The target is enoyl-CoA hydratase from Bacillales.

Target sequence: MNHFKFIKFKIEEKVAFLTLNRPPVNILNIEMMNEISEALMSIRKREDLHALVIQAEGKAFSAGAAVEDHMGDKAEPMLHAFHKMFHLLVEIPCPTVAVVEGAALGGGCELAVFCDIVYATERAKFGQPEINLGLFPPVSVAVFPWLTGFNRTMELLLTGETIDAQKACEWGLVNRIVSHEESEAAVEQLLNNLRSKSALALSLTRKAVREAMASSFSASIGKVEQIYFRDLLPSEDAQEGLHSFVEKREPVWKNS

Starting minibinder: GTQEMKEFVREVDQAVREFIAIMYQLKGDKPKAKWDRLSKELLKVADEIRPLVKELKARGVSADDPKDVELIKELERKFKELAEVVLELVA

In silico complex, binder last:
């Protein structure tokens, strides 16, 4: 049994539950990302799980990755830690289910919608606001076109605006909206359906679907990372975006 | 104890910077009046927290020092205020 600081992790009735737990808004720092990866690694060779549920304590799902970790010598270790979680999620041997009952922003949105199945309550919000810091979200760049199409991807990533649960569902980022009061029962109904199936068939079905999709994420994420680290992060505007936050002022864009 | 108090000071120090980053990321996304009100409140509480963090770090916090315990309780109250603003901002 692991003594995690920023997550809760348990396995009950053939389902693993990973609960984000860094109050108040579950901002993902490198230590938390490493704990998530440790939990994922502990089940990656299990053949008896019927689902992994990713959920959150508190009123937010996750407000994203810590901005301080995007700066200086932390940027490369942070992105490595962050993307490692997603590589592990691809290889998990069971369906992944996100339960989103509040705001999922930035890296939090990426984590939620990367899951195989996404249930949200009416309180949920989704968005990629990285453009407001002069940045972009590499996982969403790689994956959103498959989930919601080219034009919706461009609108979400270029405006940085959040959308509510209804629009997220209409746009294909969310499978089902349930009331906050009925969320636990609705998720349990899904889990019971999954528990009734062959774990092997679930695992191989998921693997086959993700293999068919692999050209979008696995082939593209490296190119997206090169644009991020070689062109974006060292630009004057990305540095201005990050520094204006630290200096408590509006950014002054130079478009270079 | 002493170790928990030191860890709390470090966590609050980091959280203040993280919450300000979230605030700026959400500019333009919220109704202007809501963002203006919440951002002002967040920065105000953050400015009240920073001197407490600085003093506690300089003092080398001890659970046996009544002044340090008093300062930690004040930091806890201010951090709760900050957390409530951030929750409303992301909602």
């Amino acid at each position: 049994m692991n003594h995690f600081k920023f997550i809760k992790f348990k396995i009950e009735e053939k389902v693993a539950f990973l609960t984000l737990n860094r109050p108040p808004v579950n901002i993902l720092n490198i230590e938390m990302m490493n704990e998530i990866s440790e939990a994922l690694m502990s089940i990656r060779k299990r053949e008896d799980l019927h689902a992994l549920v990713i959920q959150a304590e508190g009123k937010a799902f996750s407000a994203g990755a810590a901005v301080e970790d995007h700066m200086g010598d932390k940027a490369e270790p942070m992105l490595h830690a962050f993307h490692k979680m997603f590589h592990l999620l691809v290889e998990i041997p069971c369906p992944t289910v996100a339960v989103v009952e509040g705001a999922a922003l930035g890296g939090g949105c990426e984590l939620a919608v990367f899951c195989d199945i996404v249930y949200a309550t009416e309180r949920a919000k989704f968005g990629q606001p990285e453009i407001n810091l002069g940045l972009f979200p590499p996982v969403s760049v790689a994956v959103f076109p498959w989930l919601t199409g080219f034009n919706r991807t461009m609108e979400l990533l270029l405006t940085g605006e959040t959308i509510d649960a209804q629009k997220a569902c209409e746009w294909g980022l969310v499978n089902r909206i349930v009331s906050h009061e009925e969320s636990e029962a609705a998720v349990e109904q899904l889990l019971n359906n999954l528990r009734s199936k062959s774990a092997l068939a679930l695992s191989l079905t998921r693997k086959a679907v993700r293999e068919a999709m692999a050209s979008s994420f696995s082939a593209s994420i490296g190119k997206v990372e090169q644009i991020y680290f070689r062109d974006l992060l060292p630009s004057e505007d990305a540095q201005e975006g990050l520094h204006s936050f630290v200096e408590k002022r509006e950014p002054v864009w130079k478009n270079s | 104890g002493t170790q928990e108090m030191k860890e709390f000071v470090r966590e609050v120090d980091q959280a203040v910077r993280e919450f300000i980053a979230i605030m700026y990321q959400l500019k333009g996304d919220k109704p202007k009046a809501k963002w203006d009100r919440l951002s002002k409140e967040l920065l105000k509480v953050a400015d009240e927290i920073r001197p407490l963090v600085k003093e506690l770090k300089a003092r080398g916090v001890s659970a046996d020092d009544p002044k340090d315990v008093e300062l930690i309780k004040e930091l806890e109250r201010k951090f709760k205020e900050l957390a409530e603003v951030v929750l409303e901002l992301v909602a």

All structures and binding effects here, however plausible, are computed predictions and have not been measured.

## Variant 1: E18F, F19N, K30R

If E18F, F19N and K30R go ahead, the starting design is predicted to remain the far better binder. In its first helix, Glu18 forms a salt bridge with target Arg22 and rests against Ile27 and Ala66, while binder Phe19 covers target Pro24 and Ile27. Binder loop residue Lys30 lies near the like-charged target Lys125. The variant cannot be placed reliably, so its contacts are unknown, but losing a charge pair and a hydrophobic contact together is a plausible cause.

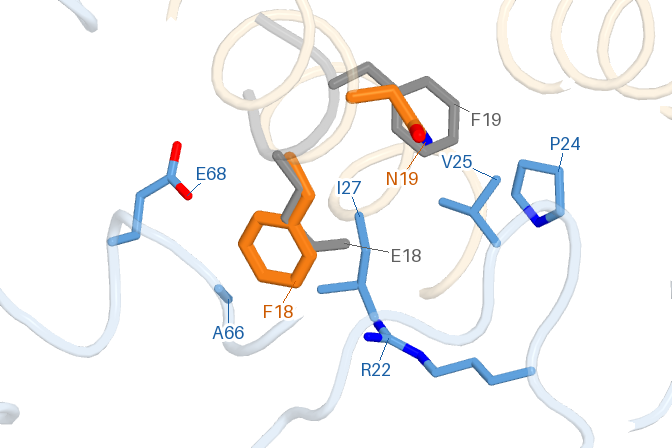
E18F and F19N near target Arg22, Pro24 and Ile27, with old side chains gray, new ones orange and target residues blue. Here and below, any dashes link polar atoms that lie close in one sampled model; the text counts only contacts that most of the models share.

## Variant 2: R50L

Predicted affinity after R50L is about that of the current lead, still the starting design. Arg50, in the binder's second helix, has no stable target contact, and leucine only grazes target Lys248, apparently too lightly to matter.

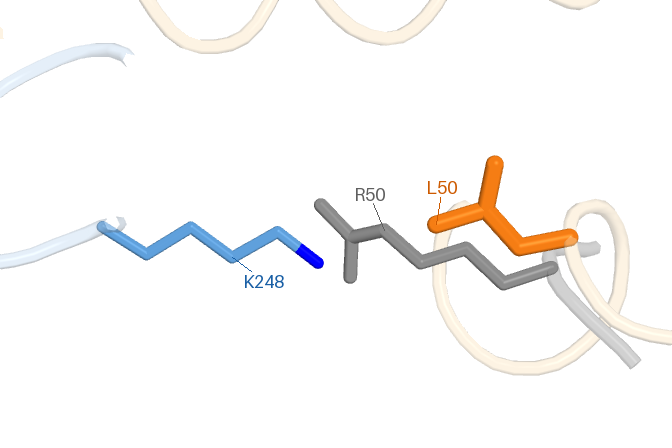
R50L beside target Lys248.

## Variant 3: K73E, A83S, V86I

The K73E, A83S, V86I variant shows better predicted binding and becomes the current lead. All three replacements sit in the binder's third helix. Ser83 keeps alanine's contact with target Pro24, the larger Ile86 keeps valine's with target Val25, and position 73 stays off the interface.

Elsewhere, target Lys125 loses both its like-charge encounter with binder Lys30 and its hydrogen bond to the binder's Ala91 backbone. These contacts neither clearly explain the gain nor single out one replacement.

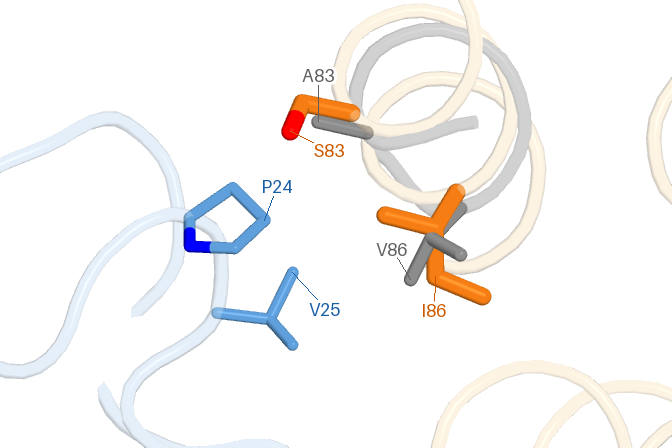
V86I and A83S with target Pro24 and Val25.

## Variant 4: R50E

If R50E is made, the variant is expected to roughly match the current lead. In this lead, binder Arg50 sits near target Lys248, positive beside positive. Glutamate turns that into a salt bridge, but it is not carried forward. Charge pairs often yield little when water competes for both partners, which may apply here.

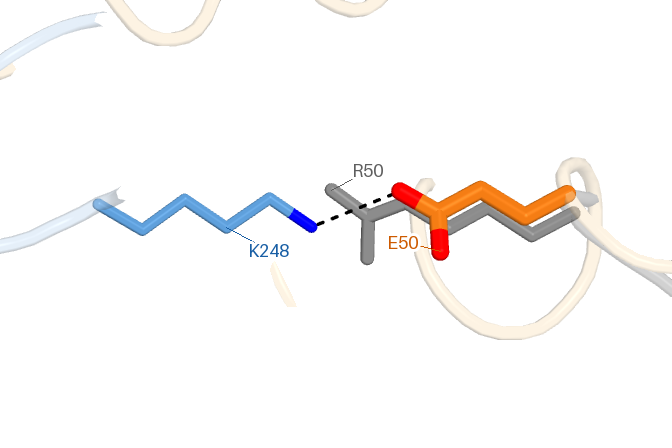
R50E beside target Lys248.

## Variant 5: E18I

Modelled affinity after E18I falls far below that of the current lead. Isoleucine preserves the contacts with target Ile27 and Ala66 but cannot form the salt bridge to Arg22, and binder Phe19 loses touch with target Ile27. Since this replacement comes alone, it suggests that position 18 needs polar interactions as well as bulk.

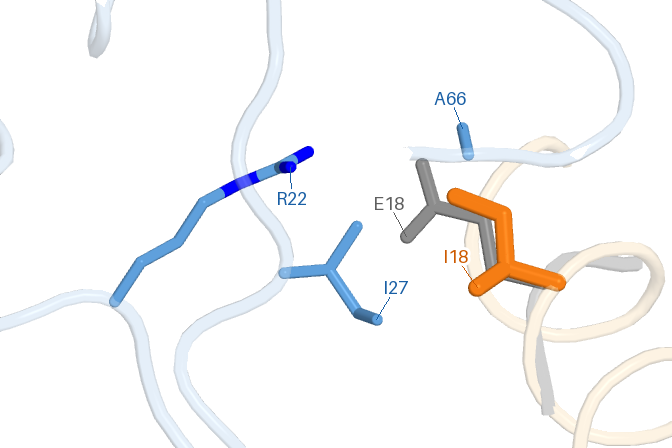
E18I with target Arg22, Ile27 and Ala66.

## Variant 6: E18L, F19I, D47W

The E18L, F19I, D47W variant shows much poorer predicted binding, and no dependable bound structure emerges. It removes two binder acids: Glu18, paired with target Arg22, and second-helix Asp47, paired with target Lys248. It also takes away the aromatic ring over target Pro24 and Ile27. Given E18I, losing Glu18 could be enough, though the effects cannot be separated.

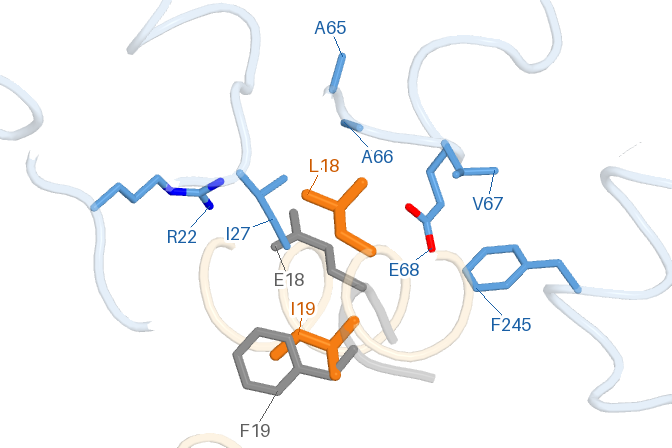
E18L and F19I near target Arg22, Ile27 and Ala66.

## Variant 7: E11L, R17A, L26I

With E11L, R17A and L26I in the first helix, the current lead is predicted to stay the better binder. Leu11 gives up light contacts with target Lys5 and Phe6. Ala17 still touches target Glu68 but loses the salt bridge. Ile26, branched closer to the backbone than leucine, only brushes target Leu105, and binder Val90 slips off target Ala103 and Leu105. Looser packing on that hydrophobic patch may contribute.

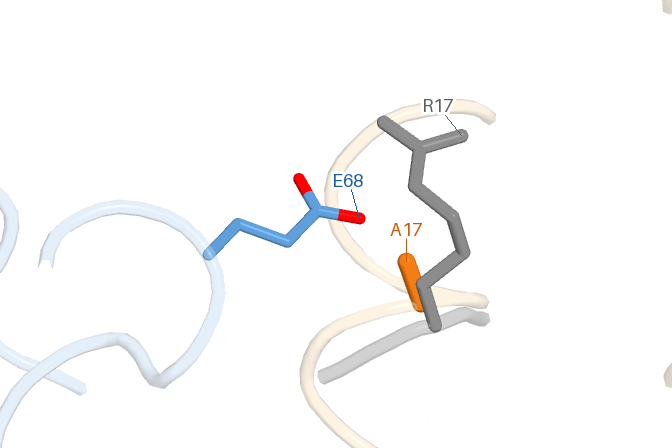
R17A beside target Glu68.

## Variant 8: Q14L, R17N

Relative to the current lead, computed affinity is maintained after Q14L and R17N, and the lead stays. First-helix Gln14 only skims target Arg22, Asn29 and Glu68, and leucine still skims Arg22 and Glu68. Binder Asn17 drops the salt bridge to target Glu68, which suggests that this pair is dispensable.

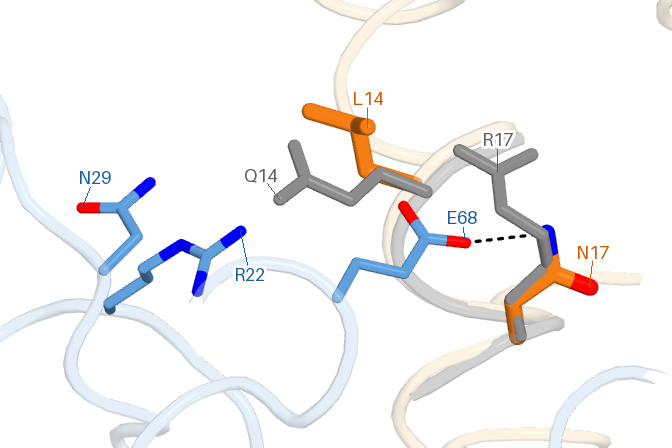
Q14L and R17N with target Arg22, Asn29 and Glu68.

## Variant 9: Q25H, K27A

The Q25H, K27A variant shows poorer binding in the model. Gln25, late in the binder's first helix, lies against target Pro129 and Leu133 and hydrogen-bonds through its backbone to Asn132. The more rigid histidine retains only Pro129. In the following binder loop, Ala27 loses lysine's salt bridge to target Glu250. Either loss could matter, as could binder Leu26 coming away from target Leu105.

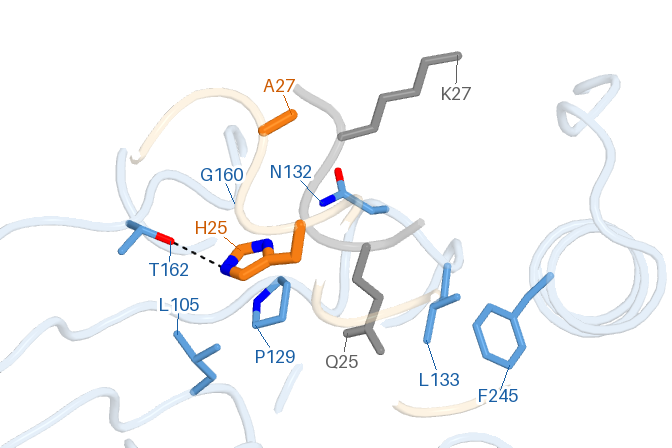
Q25H and K27A near target Pro129, Asn132 and Leu133.

## Variant 10: L26P, D47S

If L26P and D47S go in, the current lead is expected to be the better binder by a wide margin. The replacements remove the leucine resting on target Leu105 and the aspartate paired with target Lys248. Proline also lacks a backbone NH and may distort the end of the first helix. That remains an inference, since the variant's position on the target is uncertain.

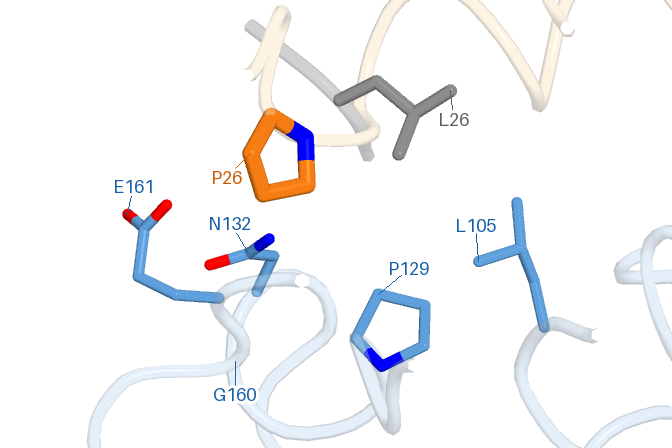
L26P near target Leu105, Pro129 and Asn132.

## Variant 11: Y24M

Predicted affinity following Y24M holds level with the current lead, which is retained. Tyr24, in the binder's first helix, leans on target Phe245 and Lys248, while methionine keeps only Phe245. A flexible hydrophobic side chain seems an adequate substitute for the ring.

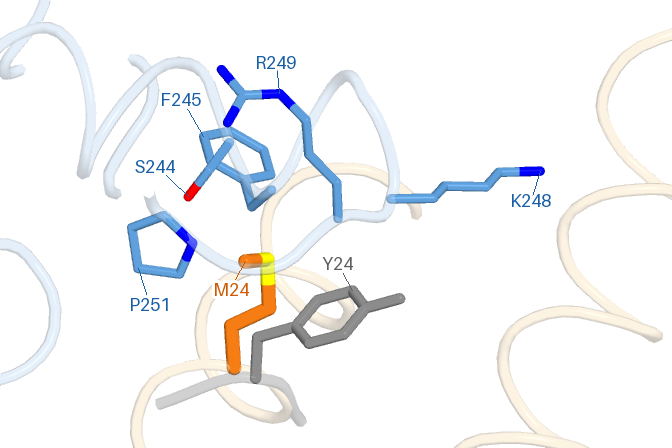
Y24M with target Phe245 and Lys248.

## Variant 12: Q14E, I22Y

The Q14E, I22Y variant shows weaker predicted binding. Binder Glu14 trades glancing contacts for a salt bridge to target Arg22. Further along the first helix, Tyr22 keeps isoleucine's contacts with target Ile27 and Ala63, reaches Val67, and hydrogen-bonds to the target backbone at Ala63, Gly64 and Ala65.

These added contacts do not explain the decline. Binder Asp29 does lose its packing against target Thr162, so the bulky ring may shift the binder, but neither replacement is tested alone.

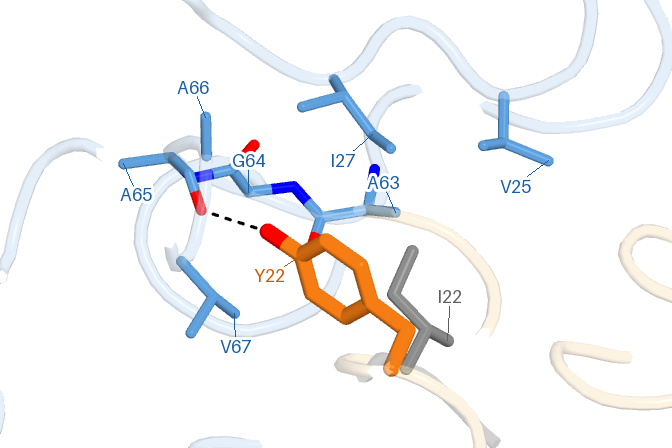
I22Y with target Ile27, Ala63, Gly64, Ala65 and Val67.

## Variant 13: L26A

If L26A is made, the current lead is predicted to remain the stronger binder. Alanine is too short to reach target Leu105, and neighboring binder Gln25 loses its contact with target Leu133. This isolates the value of Leu26, probably as a hydrophobic anchor, and agrees with the variants carrying isoleucine or proline there.

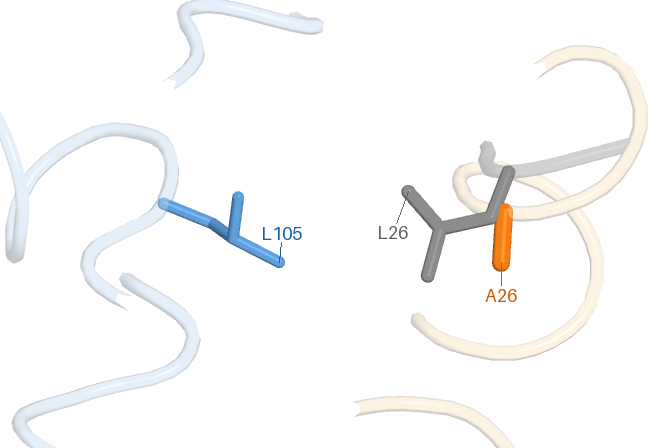
L26A beside target Leu105.

## Variant 14: K34E, R50E

Computed affinity increases over the current lead after K34E and R50E, so both second-helix replacements are carried forward. Glu50 again converts a like-charge pairing with target Lys248 into a salt bridge, while position 34 has no lasting target contact before or after. Binder Glu18 exchanges its bridge to target Arg22 for hydrogen bonds to the target backbone at Val67 and Glu68.

R50E alone is neutral, so the new bridge is not a sufficient explanation. K34E may act through overall charge or in combination with R50E.

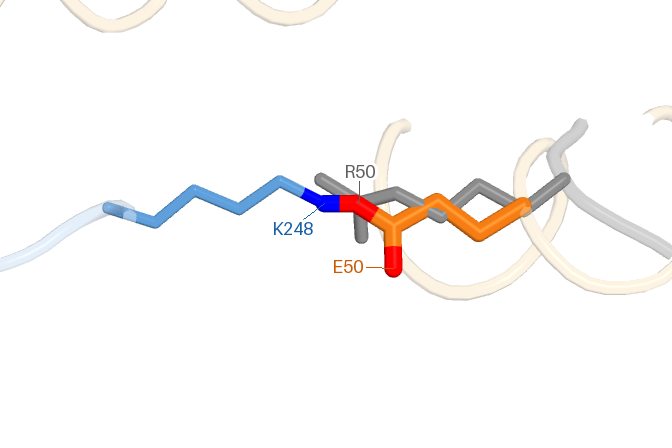
R50E with target Lys248.

## Variant 15: R17N, A21K

The R17N, A21K variant shows essentially unchanged predicted binding and is not kept. Binder Asn17 gives up the salt bridge to target Glu68 and just reaches target Phe245. One helical turn on, Lys21 keeps alanine's contact with Phe245, adds target Val67 and Leu133, and hydrogen-bonds to the target's Ala65 backbone. There appears to be room for a long side chain, without net benefit in this pairing.

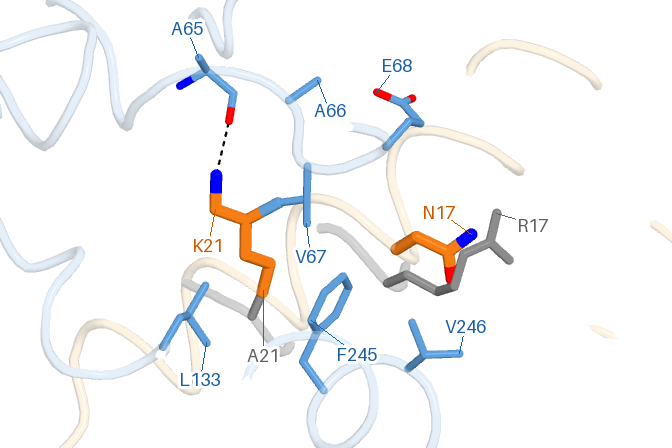
A21K and R17N near target Ala65, Val67, Glu68, Leu133 and Phe245.

## Variant 16: A15Q

If A15Q goes ahead, the current lead is predicted to be outperformed, so this variant takes over. Ala15, in the binder's first helix, makes no consistent target contact. Glutamine extends along target Arg22 and hydrogen-bonds to the Pro23 backbone. Binder Gln14 also gains a hydrogen bond to Arg22, and binder Glu11 moves its salt bridge there from target Lys5. The longer, neutral amide probably helps organize a polar network around this arginine.

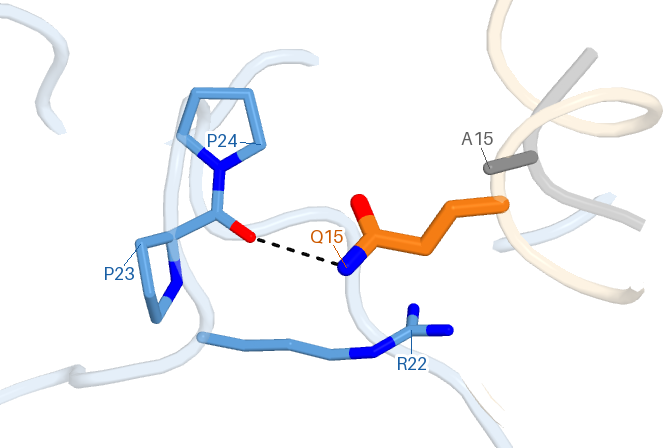
A15Q with target Arg22, Pro23 and Pro24.

## What the target wants

The best design overall carries A15Q, K34E, R50E, K73E, A83S and V86I. It is predicted to bind far better than the start, with a confidently modelled interface.

Final sequence: GTQEMKEFVREVDQQVREFIAIMYQLKGDKPKAEWDRLSKELLKVADEIEPLVKELKARGVSADDPKDVELIEELERKFKELSEVILELVA

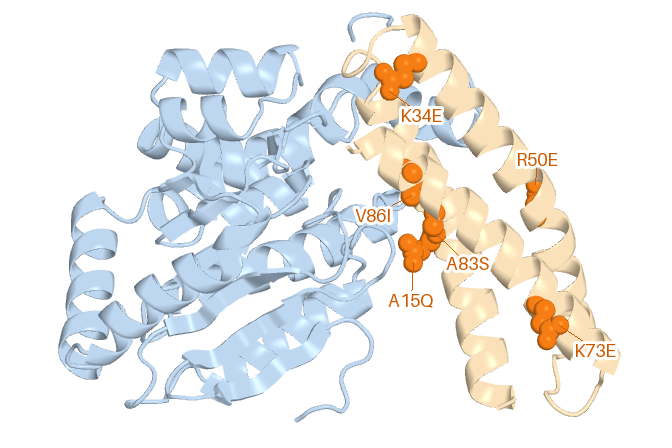
The final complex, with the target pale blue, the binder pale orange and side chains that differ from the start as orange spheres.

The predictions favor an interface carried mainly by the binder's first helix. Target Arg22 is best surrounded by acids and amides: binder Glu11, Gln14, Gln15 and Glu18, with single replacements supporting the last two. Hydrophobic side chains suit the other patches, with binder Phe19, Ile22, Ile86 and Leu87 over target Pro24, Val25 and Ile27, and binder Leu26 and Val90 over target Leu105.

They also favor keeping binder Gln25 and Lys27, and acids at 34, 47 and 50, the latter two facing target Lys248, although that evidence comes from combined replacements. Binder positions 17, 21 and 24 look more tolerant. The main things to avoid are a hydrophobic residue at 18 and a shortened side chain at 26. Less certainly, the predictions disfavor isoleucine or proline at 26, tyrosine at 22 and removing the ring at 19.